The target was a PE domain-containing protein from Actinomadura, possibly a single domain of it.

Target sequence: MTELQVVFRDLMSASKAFHLHGKEFGDLVPKDGPPTPHVNEPTLQQALPKVLQAIGAMHDAVAASMEAHSVKLRRAHDVYQVSEVKNRELIERLAQALSNPDAIQ

Starting minibinder: KKKKKKKKKKKKKNIKKVKEEIEDYLDPSLKKLKKSFKKAKKASGADKDVVDEQYDLAKKLYKSAYKALDKIFKAALKQ

In silico complex, binder last:
Amino acid sequence: MTELQVVFRDLMSASKAFHLHGKEFGDLVPKDGPPTPHVNEPTLQQALPKVLQAIGAMHDAVAASMEAHSVKLRRAHDVYQVSEVKNRELIERLAQALSNPDAIQ
Amino acid sequence: KKKKKKKKKKKKKNIKKVKEEIEDYLDPSLKKLKKSFKKAKKASGADKDVVDEQYDLAKKLYKSAYKALDKIFKAALKQ
Repeated sequence: MTELQVVFRDLMSASKAFHLHGKEFGDLVPKDGPPTPHVNEPTLQQALPKVLQAIGAMHDAVAASMEAHSVKLRRAHDVYQVSEVKNRELIERLAQALSNPDAIQ
Repeated sequence: KKKKKKKKKKKKKNIKKVKEEIEDYLDPSLKKLKKSFKKAKKASGADKDVVDEQYDLAKKLYKSAYKALDKIFKAALKQ
């Protein structure tokens, strides 16, 4: 198995893992946050919904980041299969992407 | 006197129960997060550093959420 075949297989496996686990994570908590339990304490009545909404937003942001990384890895995988001439440049970009996912933007 | 002490004890018990209910919702999410990133790291081959960076971000977000919850519940128990 060549180094290129190993990178190709690893890109697809990583893309699938980020997609699957990003979806699982995003489905654990509603985007508006965990449900607010009923409470008869004024400090909690005021503050608790805001904290729970922030948790929902944080959950959604993490799930979106994992999905965006999955899409980047899938796009790199698909481009790699298109042309041998472009593969050297793409392999450098893929290696950089695996090290720093924000660099592919 | 005895009525006041019993009412304060009941209020404190209710606040603790609400905190536990929220943590019972969040703790399974944190456990699944850890499991999901372990699986992603195993599948990523050479790109384990990217997975570790995303996991560290998610952990920091969870830590901040638990700190915020602890802060508001401490304030409620003080009153």

All structures and binding outcomes described here were computed, not measured.

## Variant 1: A65Q

The swap A65Q, in the binder's second helix, left predicted binding about the same. The starting design had no reliable placement on the target, and replacing a small alanine with a longer, polar glutamine did not supply one. The starting design remained the parent sequence.

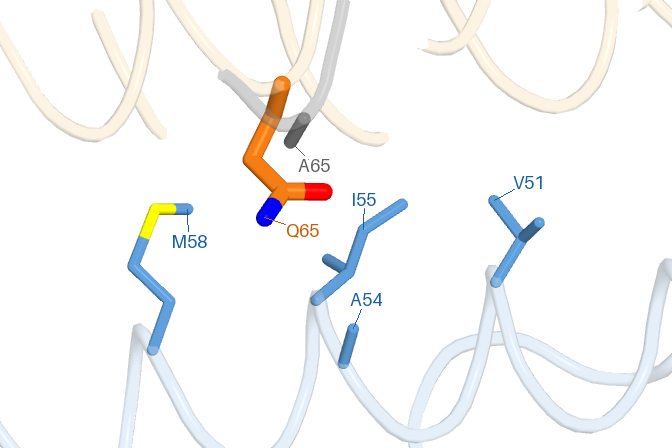
A65Q near target V51, A54, I55 and M58, with the old side chain in gray, the new one in orange and target residues in blue. These views use one predicted model apiece and draw its polar contacts as dashes; some don't hold up in repeat predictions, and the text doesn't count them.

## Variant 2: Y25M

Y25M, in the first helix, also made little difference to the prediction. With either the aromatic tyrosine or the flexible methionine, the binder's position was too uncertain for contacts to be read. The swap was not kept.

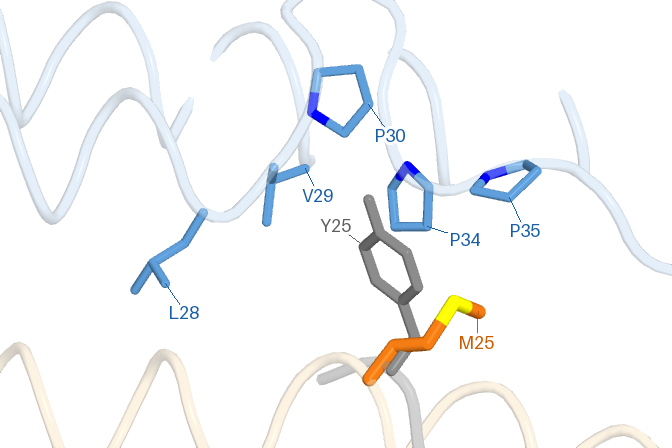
Y25M near target L28, V29, P30, P34 and P35.

## Variant 3: S36I

With S36I, the modelled interaction got much stronger. The binder now took up a well-defined position, with I36 on its first helix resting against target H21, E24, F25 and L28. Serine is small and polar, whereas isoleucine offers a branched hydrocarbon surface that suits aromatic rings and leucine. Covering this patch probably gave the binder an anchor it had lacked. This variant became the parent sequence.

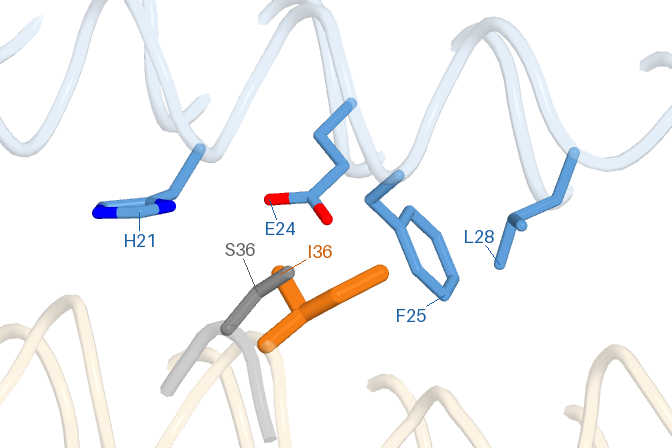
S36I with target H21, E24, F25 and L28.

## Variant 4: I22R

I22R was predicted to be severely damaging. In the parent sequence, I22 of the first helix lay against target P37, L48 and L52, a wholly nonpolar group. With arginine there, the binder no longer had a dependable placement. Burying a long, charged side chain among proline and leucines is costly, which likely explained the loss. I22 stayed.

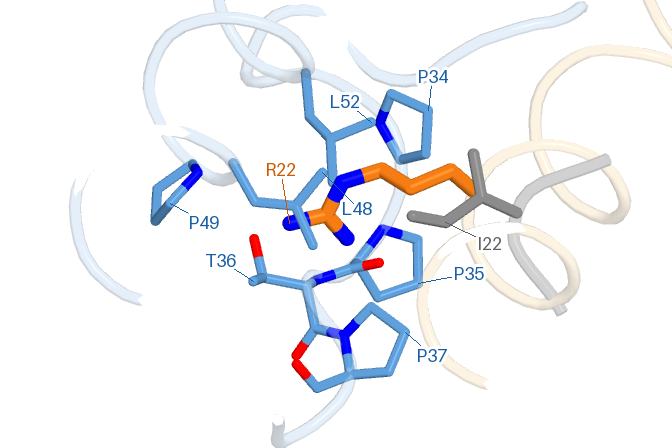
I22R, laid onto the earlier design's pose, with target P34, P35, T36, P37, L48, P49 and L52.

## Variant 5: A58W

A58W came out behind in the prediction. The alanine, in the second helix, had touched target V62. Tryptophan kept that contact, reached M66 and hydrogen-bonded to S65, but the binder shifted. Binder K32 picked up target H21, while I22 lost target L48 and I36 lost target E24. The large ring seemed to gain its contacts at the expense of the fit elsewhere, and the swap was dropped.

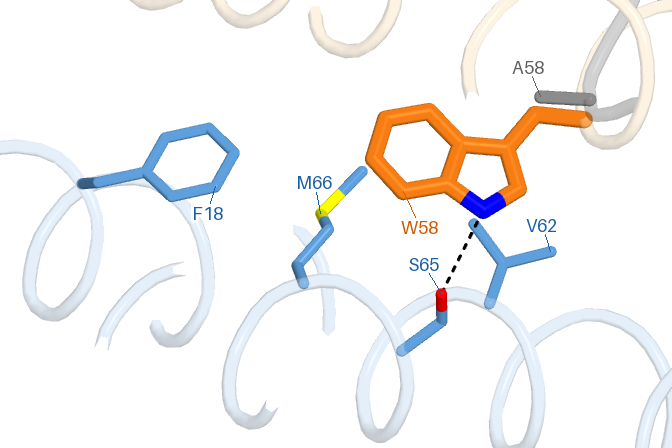
A58W with target F18, V62, S65 and M66, the old binder laid onto the new pose.

## Variant 6: K39F

Predicted binding was weaker with K39F. The lysine, on the first helix, had lain along target H21 and formed a salt bridge with E24, whereas phenylalanine met only A17. Binder K32 took over the pairing with E24, but binder I36, F37 and A40 lost contact with target E24, F25 and H21, respectively. A long, positive side chain apparently suited this polar spot better than a ring, so K39 was retained.

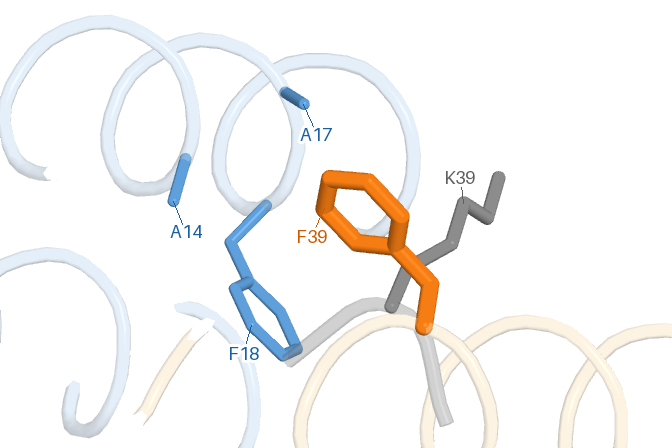
K39F with target A14, A17 and F18, the old binder laid onto the new pose.

## Variant 7: S29Y

The S29Y variant was expected to be a much weaker binder. Serine, in the first helix, had touched target L28. Tyrosine contacted both L28 and V29 and hydrogen-bonded to the L28 backbone. Farther away, binder N14 lost its hydrogen bond to target N40, and binder S44 and L57 came off target F18 and V62. The ring may have wedged the partners apart, although the contacts did not fully explain so large a drop. The parent sequence was unchanged.

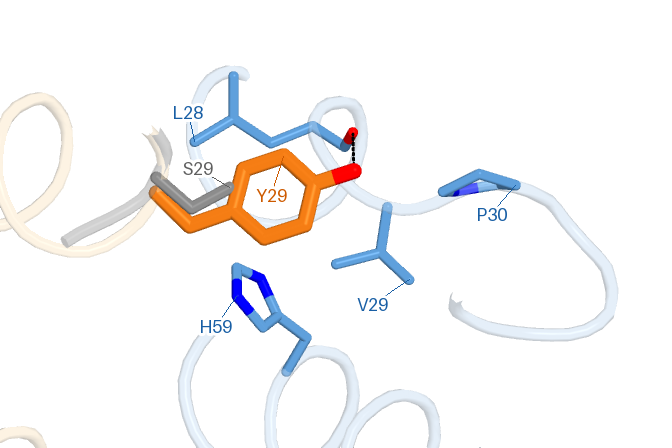
S29Y with target L28, V29, P30 and H59.

## Variant 8: V50Y

The modelled interaction got weaker with V50Y. Valine, early in the second helix, had sat against target F18 and H69, and tyrosine kept only H69. The binder also moved, breaking the salt bridge from K39 to target E24, which paired with binder K32 instead, and separating binder F37 from target F25. The site appeared to fit a compact side chain better than a long aromatic one. V50 stayed.

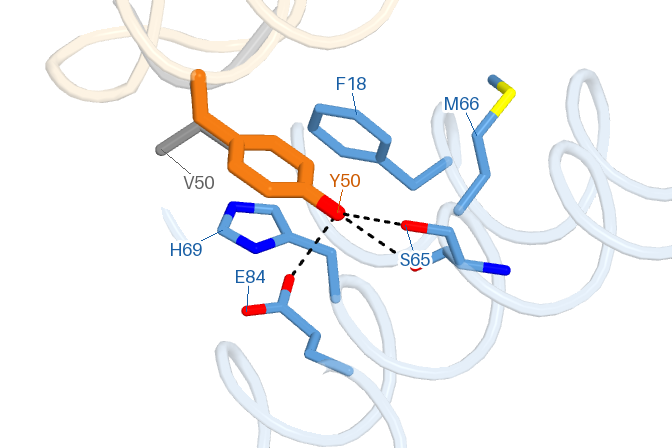
V50Y with target F18, S65, M66, H69 and E84, the old binder laid onto the new pose.

## Variant 9: Y62F

Y62F fell far behind in the prediction. The tyrosine, in the second helix, had rested on target F25 and H59 and hydrogen-bonded to H59. Phenylalanine lacks only the hydroxyl, yet the binder's placement became unreliable. This suggested that the hydrogen bond helped fix the binder's orientation, something the ring alone could not do. The swap was discarded.

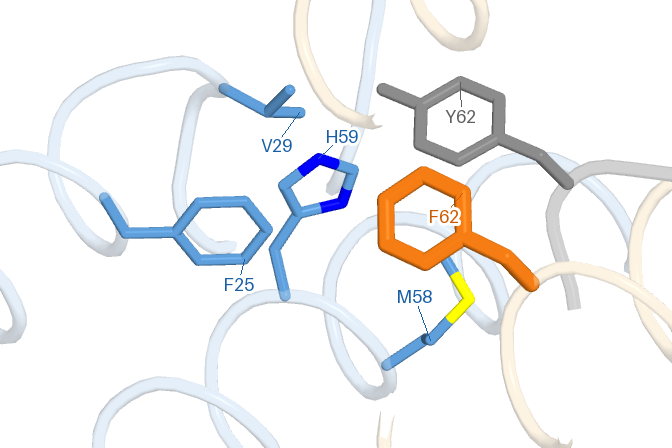
Y62F with target F25, V29, M58 and H59.

## Variant 10: K11R

K11R was predicted to be tolerated, with no clear gain. Lysine, near the start of the first helix, had touched target E41, and arginine added a salt bridge to it. Small contacts came and went elsewhere, including a loss between binder I22 and target L52. A charge pair at the interface edge may have been worth little, since water competes for both partners. The parent sequence kept K11.

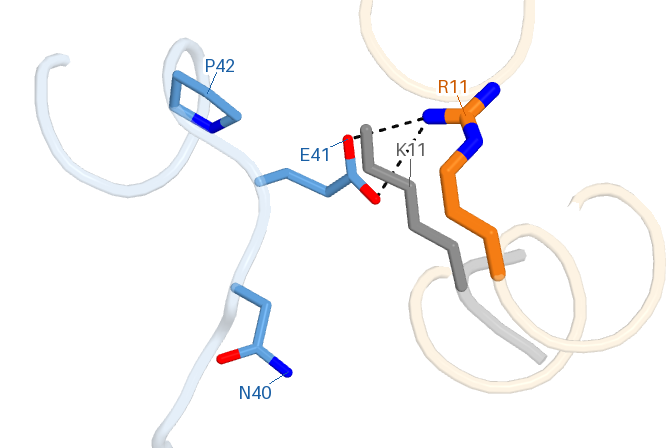
K11R with target N40, E41 and P42.

## Variant 11: A43V

Predicted binding was far weaker after A43V. The alanine, late in the first helix, had only grazed target S13, A14 and A17. Valine pressed against D10, L11 and A14, and binder K32 gained a salt bridge to target E24, but binder E21, S29 and I36 lost target P37, L28 and E24, respectively. The branched side chain possibly needed more room than the closely approaching helices allowed, disturbing distant contacts. A43 was retained.

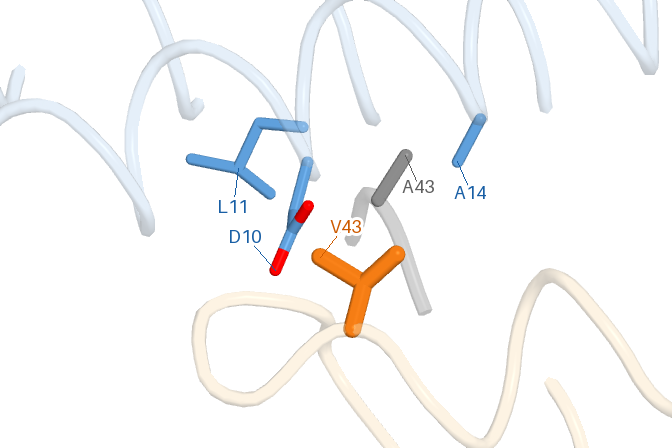
A43V with target D10, L11 and A14, the old binder laid onto the new pose.

## Variant 12: N14Y

N14Y left the modelled interaction essentially level. Asparagine, in the first helix, had leaned on target N40 and hydrogen-bonded to its backbone, and tyrosine kept only a hydrogen bond to that backbone. Binder K11 gained a salt bridge with target E41, while binder I15 lost E41 and L44. These changes seemed to cancel, and the swap was not adopted.

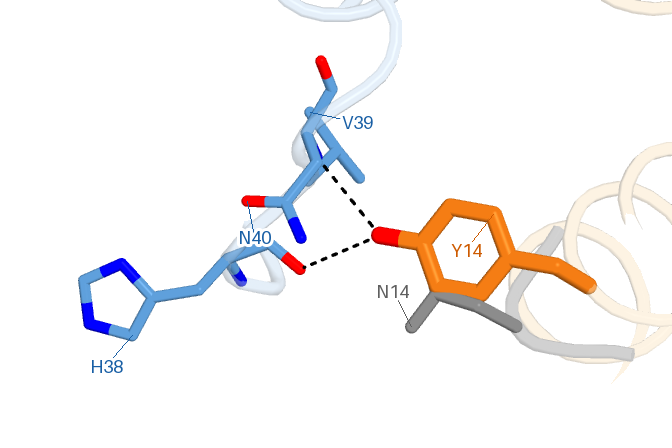
N14Y with target H38, V39 and N40.

## Variant 13: A40L

A40L was predicted to be advantageous. Alanine had reached only target H21, while leucine spread across A17, F18 and H21. Nearby, binder S44 traded its contact with target F18 for hydrogen bonds to D10 and A14, and binder D47 lost its hydrogen bond to target H69. Leucine probably filled open nonpolar space one helical turn from I36, extending that anchor. The variant, carrying S36I and A40L, became the parent sequence.

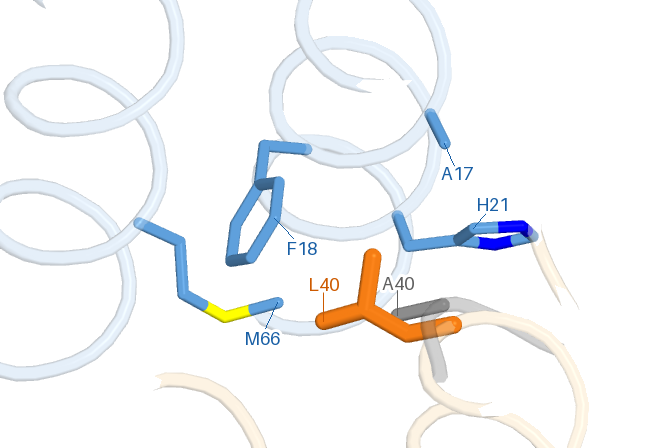
A40L with target A17, F18, H21 and M66.

## Variant 14: L33S

L33S came out ahead in the prediction. Both leucine and serine touched target F25 from the first helix, so the local contact did not explain the gain. Elsewhere, binder S44 and D47 settled against target F18, and D47 recovered its hydrogen bond to H69. S44 gave up its bonds to target D10 and A14, and binder Y25 lost target P30. A smaller side chain may have let the helix seat more comfortably. L33S joined the parent sequence.

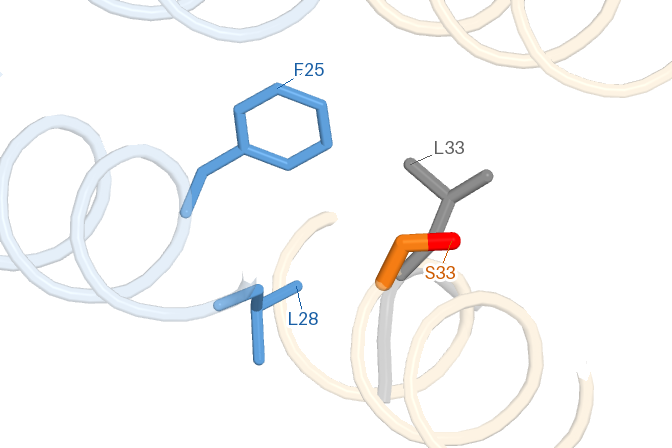
L33S with target F25 and L28.

## Variant 15: Q54D

With Q54D, predicted binding hardly changed. Glutamine, in the second helix, had hydrogen-bonded to the side chain and backbone of target S65 and touched M66. Aspartate stayed against both residues and hydrogen-bonded to S65 and H69, but binder D47 lost its own bond to H69 and its contact with target F18. One polar network apparently replaced another of similar value. Q54 was kept.

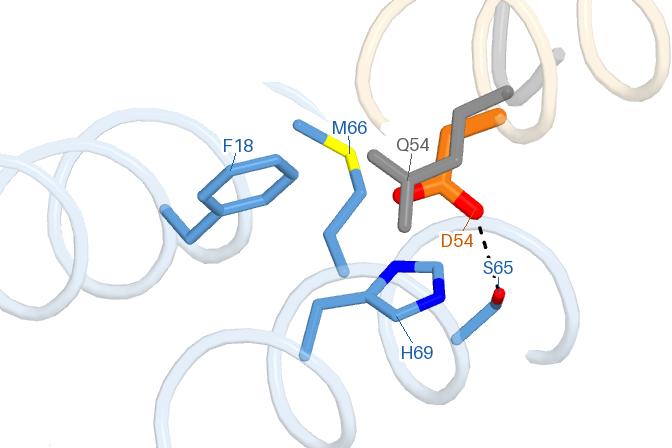
Q54D with target F18, S65, M66 and H69.

## Variant 16: K11M

The K11M variant was expected to bind about as well as the parent sequence. Methionine lay against target E41 just as lysine had, with no other contact changes. Together with K11R, this suggested that charge mattered little at this position. The swap was not carried forward.

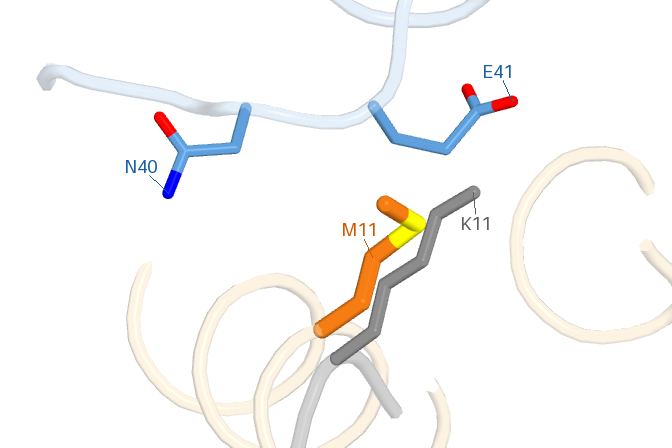
K11M with target N40 and E41.

## Variant 17: N14Q

N14Q was predicted to be neutral. In this parent sequence, asparagine only brushed the target loop at H38, V39 and N40, and the longer glutamine did the same. As with N14Y, the position seemed too peripheral to matter much, and N14 stayed.

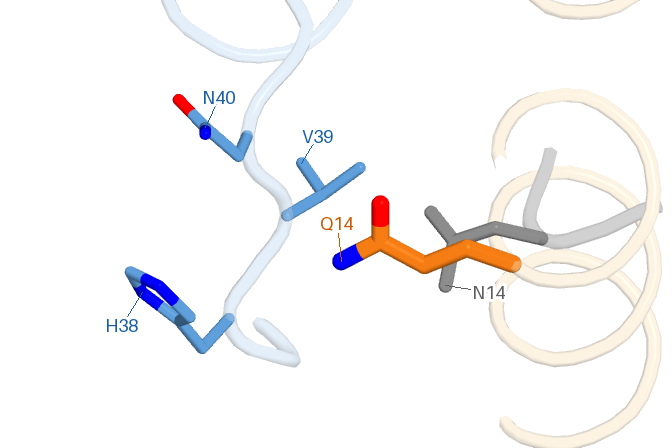
N14Q with target H38, V39 and N40.

## The resulting design and the target's preferences

The best design carried S36I, A40L and L33S. It had a well-defined modelled interface, and its predicted binding was far stronger than that of the starting design.

Final sequence: KKKKKKKKKKKKKNIKKVKEEIEDYLDPSLKKSKKIFKKLKKASGADKDVVDEQYDLAKKLYKSAYKALDKIFKAALKQ

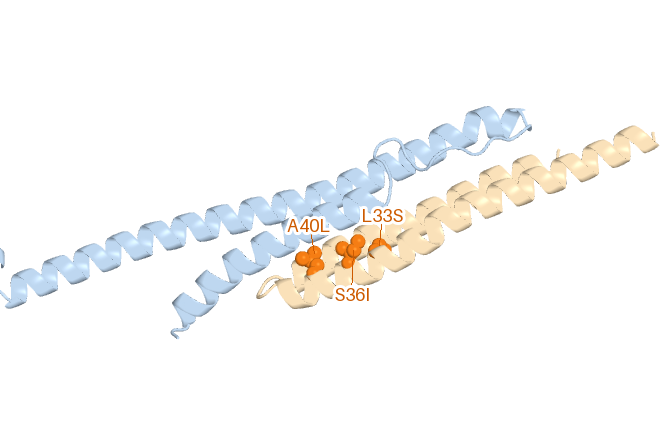
The whole final complex, with the target in pale blue, the binder in pale orange and side chains that differ from the start as orange spheres.

The predictions favored medium-sized aliphatic side chains at binder positions 36 and 40, covering the target helix from A17 to L28, and at position 22, against target P37, L48 and L52. Binder V50 suited target F18 and H69. Binder L26, L61, A65, L69, I72 and F73 also met the target's nonpolar stretch from L44 to M58, although none was varied in a well-placed design.

Among polar contacts, the predictions favored the hydroxyl of binder Y62 at target H59, and lysine at position 39 opposite target E24. Position 54 accepted either glutamine or aspartate beside target S65, while positions 11 and 14 were indifferent to the swaps tried.

Small residues were preferred at binder positions 29, 33, 43 and 58. The changes to avoid were a charge at position 22, loss of the hydroxyl at 62, aromatic rings at 29, 39, 50 or 58, and valine at 43. Extra bulk was predicted to help where it appeared to fill open nonpolar space, and new local contacts were no guarantee of a gain when others were lost across the interface.